The target was phospholipase D from Bacillota.

Target sequence: MEVYFPRAGQDPAPVLCGLIERAQSSCDVAIYSLTHPDIVKALVQAHKRGVKVRVITDREQAQGNVQKHAVNTLLLAGVPVKVNTHPGLMHLKMTVIDGKVATTGSYNYTKAASEKNDEMFVVVKDPGFVKSCQAEFDRMWADTRDFHSLKAEK

Starting minibinder sequence: DEEEKEERKKIVEIRLKIVEAIEEYLEKFDDDDDDVIELKESLELLKVFIEQMLEDGDFSEEKIKQLFEFFKEYFSFYKKVEKKRKR

Nothing was measured in the lab; all structures and effects on binding are computed predictions.

The first variant, Gln52Met in the binder's second helix, was predicted to bind better than the start and became the running best. Glutamine had rested against target Val44, whereas methionine reached target Ala77. Both partners are nonpolar, so a flexible hydrophobic side chain probably suited this patch better than an amide.

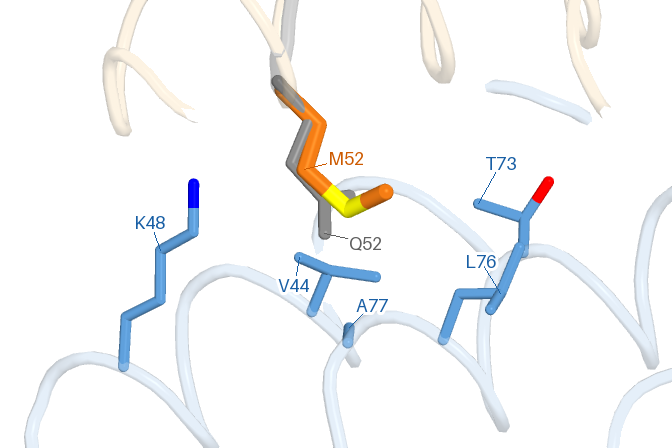
Gln52Met, with the old side chain in gray, the new one in orange, and target Val44, Lys48, Thr73, Leu76 and Ala77 in blue. Throughout, dashed lines are the polar contacts of just the one model drawn; the description keeps to bonds found in a majority of the models.

Swapping the binder's last residue, Arg87Gln, left predicted binding about the same and was not kept. Neither side chain made lasting contact with the target from this loop position.

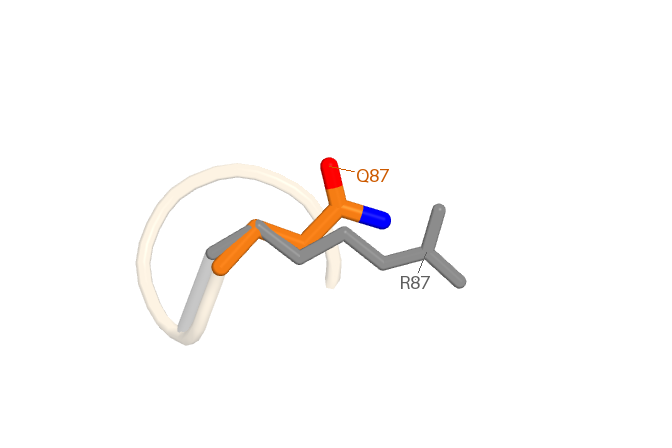
Arg87Gln, with no target residue near enough to be drawn.

With Phe70Leu, in the third helix, the design was predicted to bind far worse. Both residues lay against target His69, but leucine may be a poor substitute for a broad aromatic face beside histidine. Other contacts shifted too, including the loss of binder Gln66's hydrogen bonds to target Asn72 and the Glu153 backbone.

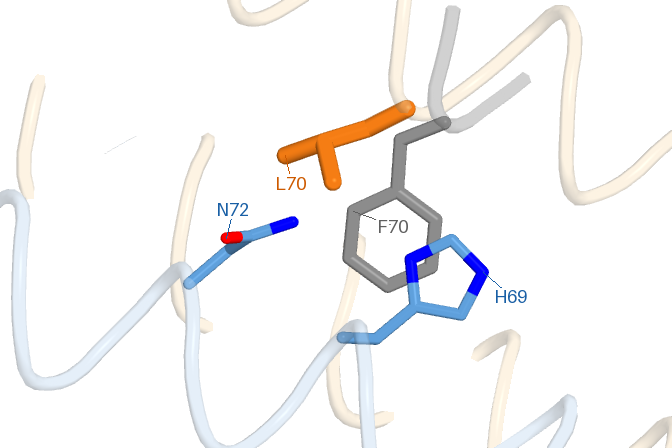
Phe70Leu beside target His69 and Asn72.

The next variant paired Phe49His in the second helix with Lys65Gln in the third and was predicted to bind worse. Phenylalanine had packed against target Leu76, which the more polar histidine only grazed, and glutamine gave up lysine's contact with target Lys154. Poorer cover of the hydrophobic leucine is a plausible cause, though either swap could have contributed.

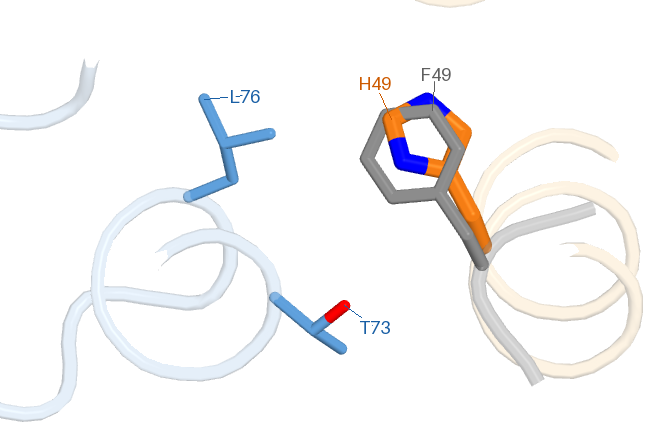
Phe49His with target Thr73 and Leu76.

Met52Ile and Glu55Gln, both in the second helix, together made little difference to predicted binding and were not carried forward. Isoleucine touched target Val44 in place of Ala77, while glutamine retained the hydrogen bond to target Gln45 but lost the salt bridge to target Lys48. Another hydrophobic residue thus seemed acceptable at position 52, although opposing effects could have cancelled.

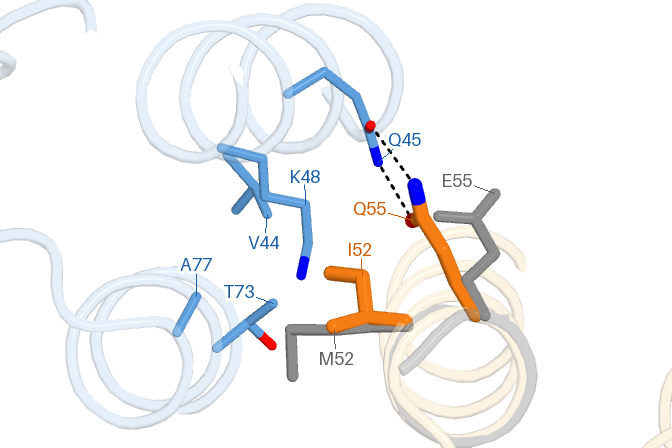
Met52Ile and Glu55Gln among target Val44, Gln45, Lys48, Thr73 and Ala77.

A variant combining Glu55Arg and Phe70Thr was predicted to bind worse than the running best. Arginine lost the salt bridge to target Lys48 and scarcely reached target Gln45. Threonine still touched target His69, but binder Gln66 lost the same hydrogen bonds as with Phe70Leu. Both the charge reversal near a lysine and the missing aromatic ring may have mattered.

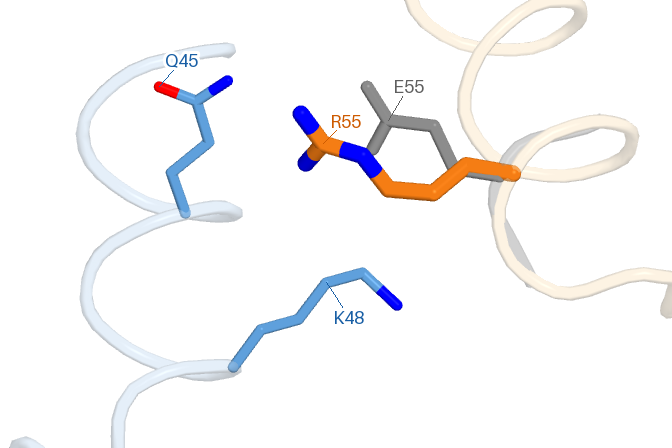
Glu55Arg with target Gln45 and Lys48.

Asp32Met, in the loop before the second helix, came with Glu73Leu in the third helix, and the pair was predicted to bind worse. Methionine kept a backbone hydrogen bond to target Lys116 and added packing against it. Leucine stayed against target His69 but could supply neither glutamate's hydrogen bond to it nor the salt bridge to target Lys68. Those polar losses looked the likelier cause, although this variant did not separate the swaps.

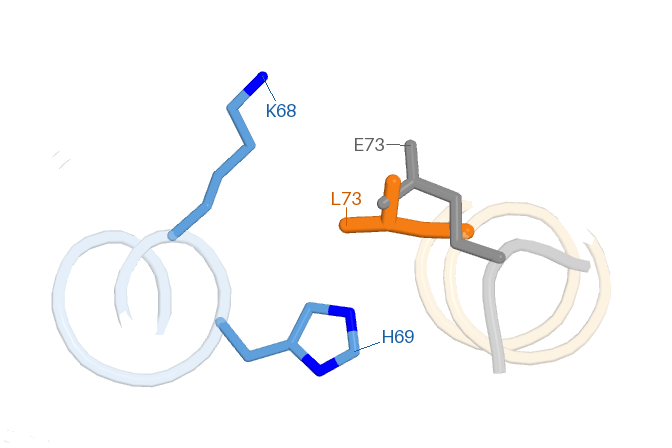
Glu73Leu beside target Lys68 and His69.

Making Ile37Glu and Leu45Arg together in the second helix gave a design predicted to bind far worse. Isoleucine had lain along target Lys111 and Lys116, and leucine had sat among target Pro37, Val40 and Ala70. The variant could not be placed reliably on the target, so its new contacts are unknown. Burying arginine in that nonpolar patch would probably be costly, but the glutamate may share the blame.

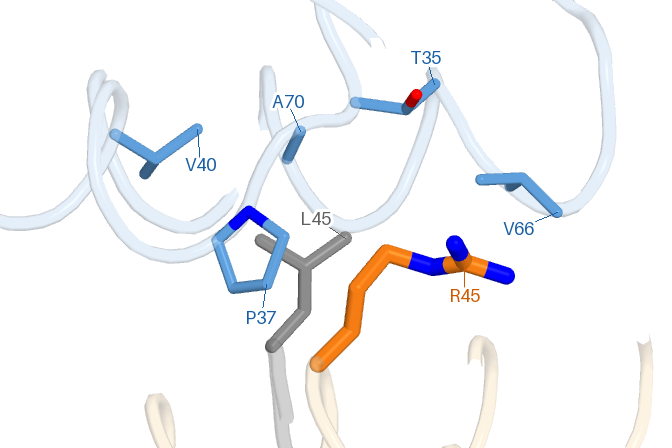
Leu45Arg with target Thr35, Pro37, Val40, Val66 and Ala70.

Asp34Glu with Phe49Ser, again in the second helix, was also predicted to bind far worse. Glutamate preserved the salt bridge to target Lys116 and added packing there. Serine formed a hydrogen bond to target Thr73 but left target Leu76, which also lost its contact with binder Lys63. Since the swap at 34 was conservative, the lost hydrophobic bulk at 49 seemed the more probable explanation.

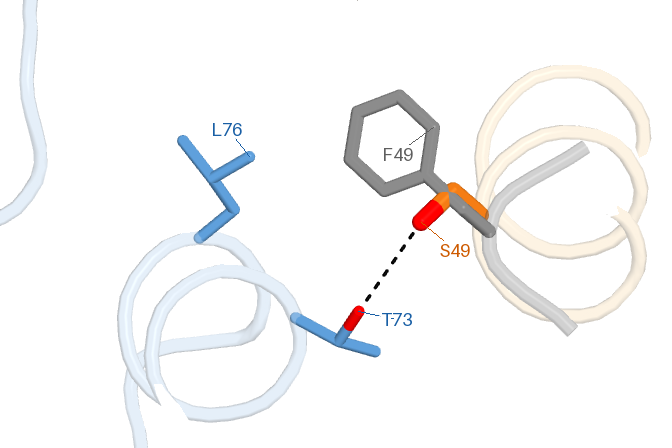
Phe49Ser near target Thr73 and Leu76.

The variant carrying Leu45Tyr and Phe49Met was predicted to bind worse. Tyrosine kept leucine's partners, spread onto target Thr35, Val66, His69 and Thr73, and hydrogen-bonded to the Thr35 backbone. Methionine, however, left target Leu76 and found no stable partner. Binder Glu41 also lost its hydrogen bond to target Thr35, and binder Glu51 its salt bridge to target Lys41. The wider reach of tyrosine apparently did not offset these losses and may have caused some.

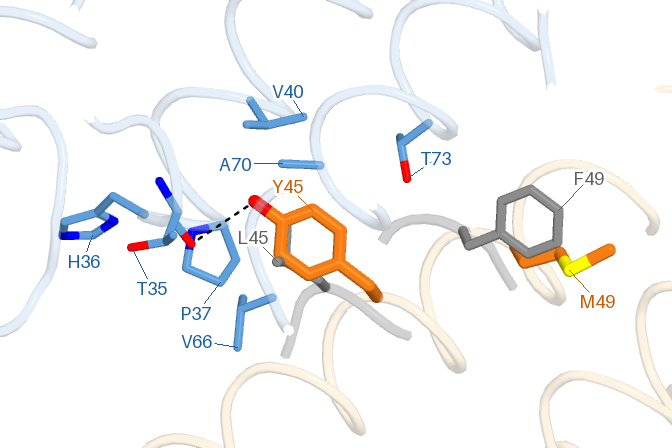
Leu45Tyr and Phe49Met with target residues including Thr35, Pro37, Val40, Val66, Ala70 and Thr73.

For Glu41Ala plus Phe49Tyr, both in the second helix, the prediction was again worse binding. Glutamate had hydrogen-bonded to target Thr35 and the Lys111 backbone, whereas alanine merely touched target Pro37. Tyrosine maintained the ring's contact with target Leu76. This suggested that the missing hydrogen bonds mattered, without ruling out a cost from the added hydroxyl.

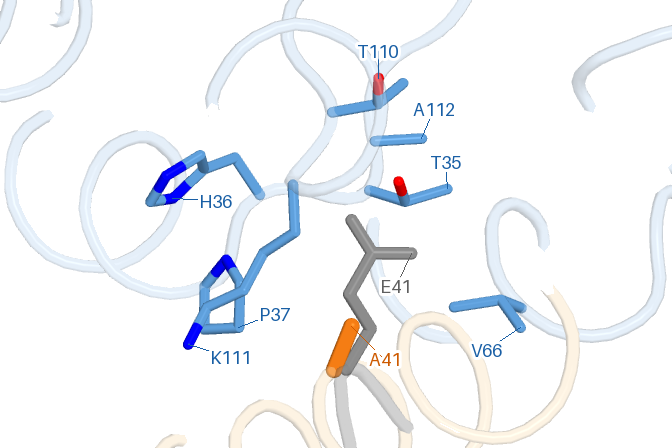
Glu41Ala with target residues including Thr35, Pro37 and Lys111.

A single swap in the second helix, Glu51Phe, was predicted to make the design bind worse. The salt bridge to target Lys41 disappeared, and the ring made no consistent contact in return. This position seemed to need a complementary charge more than hydrophobic bulk.

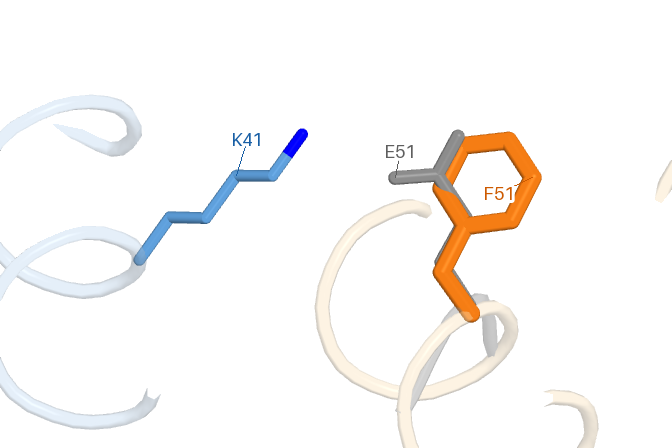
Glu51Phe with target Lys41.

Tried alone, Glu73Leu gave a variant predicted to bind far worse. Leucine again touched target His69 without the hydrogen bond to it or the salt bridge to target Lys68, and binder Gln66 lost its hydrogen bond to target Asn72. This strengthened the case for a carboxylate at 73. The milder decline in the earlier pair suggested that Asp32Met had partly compensated.

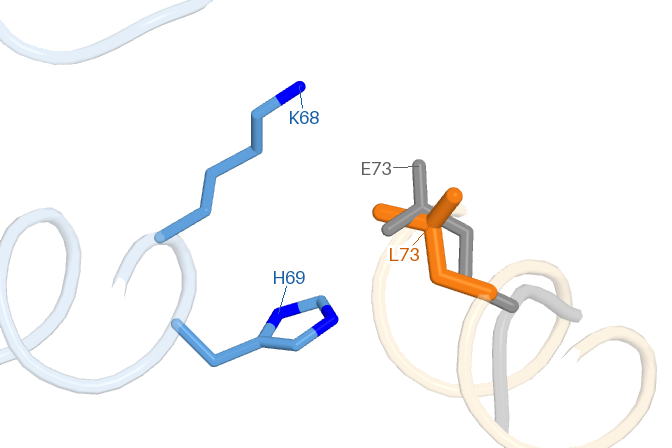
Glu73Leu with target Lys68 and His69.

The Met52Lys variant was predicted to bind far worse than the running best. Lysine traded the contact with target Ala77 for one with target Val44 and brought its positive charge close to target Lys48. Isoleucine had made the same trade in a variant with little predicted change, so charge repulsion or the cost of burying a charge was the likelier problem.

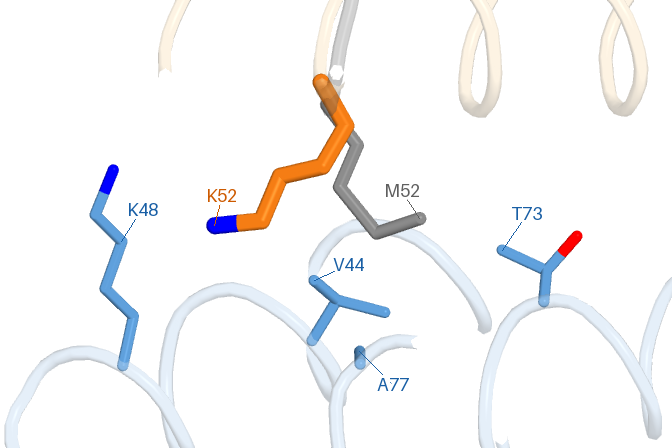
Met52Lys among target Val44, Lys48, Thr73 and Ala77.

Asp34Tyr in the second helix and Gln66Tyr in the third gave a variant predicted to bind better, and both joined Met52 in the running best. Tyr34 replaced the salt bridge to target Lys116 with packing against target Ala112 and Lys116 and a hydrogen bond to target Asn117. Tyr66 gave up hydrogen bonds to target Asn72 and the Glu153 backbone, formed one to target His69, and lay against target Asn72 and Leu76. Binder Glu62 also reached that leucine. A ring tipped with a hydroxyl may suit these partly polar surfaces, but neither swap was tested alone.

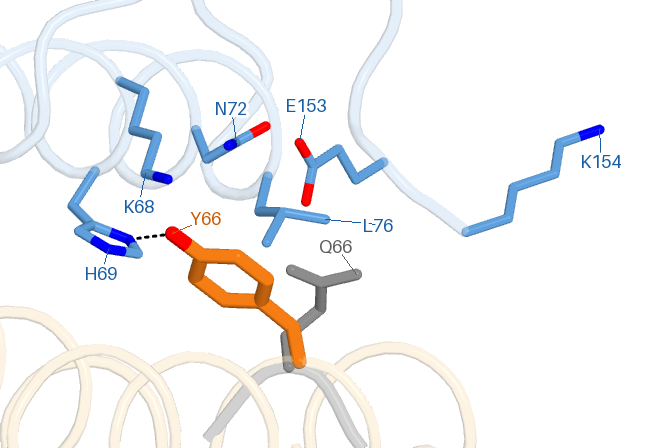
Gln66Tyr with target Lys68, His69, Asn72, Leu76, Glu153 and Lys154.

Against this new running best, the Glu41Met variant was predicted to bind worse. Methionine retained the packing against target Thr35, Pro37 and Lys111 and added target Val66, but lost glutamate's hydrogen bonds. Nearby, binder Tyr34 lost contact with target Ala112 and Asn117, and binder Ile37 with target Lys111. As with alanine, nonpolar contact appeared unable to replace the polar anchoring at 41.

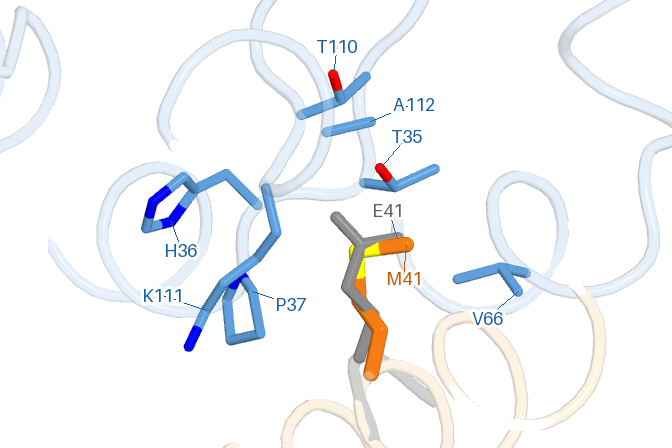
Glu41Met with target residues including Thr35, Pro37, Val66, Lys111 and Ala112.

Ser42Ile in the second helix, combined with Glu73Asp, left predicted binding essentially unchanged, and the running best stood. Isoleucine kept serine's contact with target Val66 and added target His69. Aspartate preserved both the salt bridge to target Lys68 and the hydrogen bond to target His69, consistent with the acidic group mattering more than side-chain length.

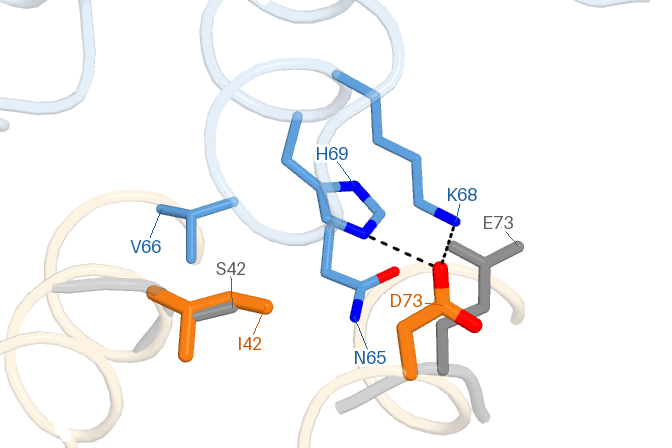
Glu73Asp and Ser42Ile with target Asn65, Val66, Lys68 and His69.

The best design overall carried Asp34Tyr, Gln52Met and Gln66Tyr. It was predicted to bind far better than the start, with a confidently modelled interface.

Final sequence: DEEEKEERKKIVEIRLKIVEAIEEYLEKFDDDDYDVIELKESLELLKVFIEMMLEDGDFSEEKIKYLFEFFKEYFSFYKKVEKKRKR

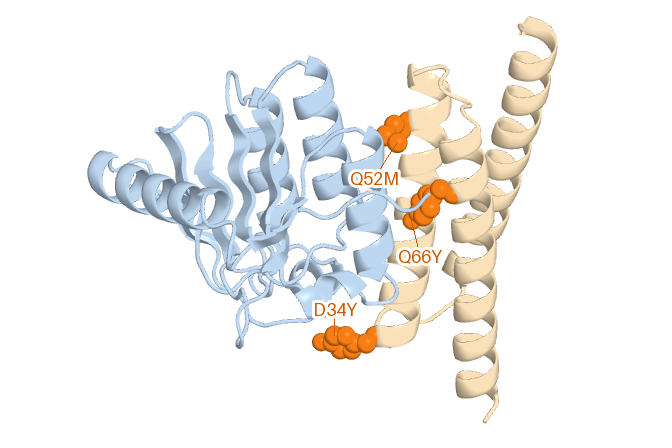
The whole final complex, with the target in pale blue, the binder in pale orange, and side chains that differ from the start as orange spheres.

The predictions favored a binder whose second and third helices combined hydrophobic packing with specific polar contacts. The preferred nonpolar residues were Leu45 against target Pro37, Val40 and Ala70, Phe49 against target Leu76, Met52 (or possibly isoleucine) near target Val44 and Ala77, and Phe70 against target His69. Acidic side chains were favored at binder position 41 for target Thr35 and the Lys111 backbone, at 51 for target Lys41, and at 73 for target Lys68 and His69. Tyrosines at 34 and 66 were favored as a pair, and the evidence for 45 and 49 likewise came only from combined swaps. The predictions argued against a positive charge at 52 and, less certainly, at 45 or 55, against giving up phenylalanine at 49 or 70, and against trading the acidic groups at 41, 51 or 73 for nonpolar side chains.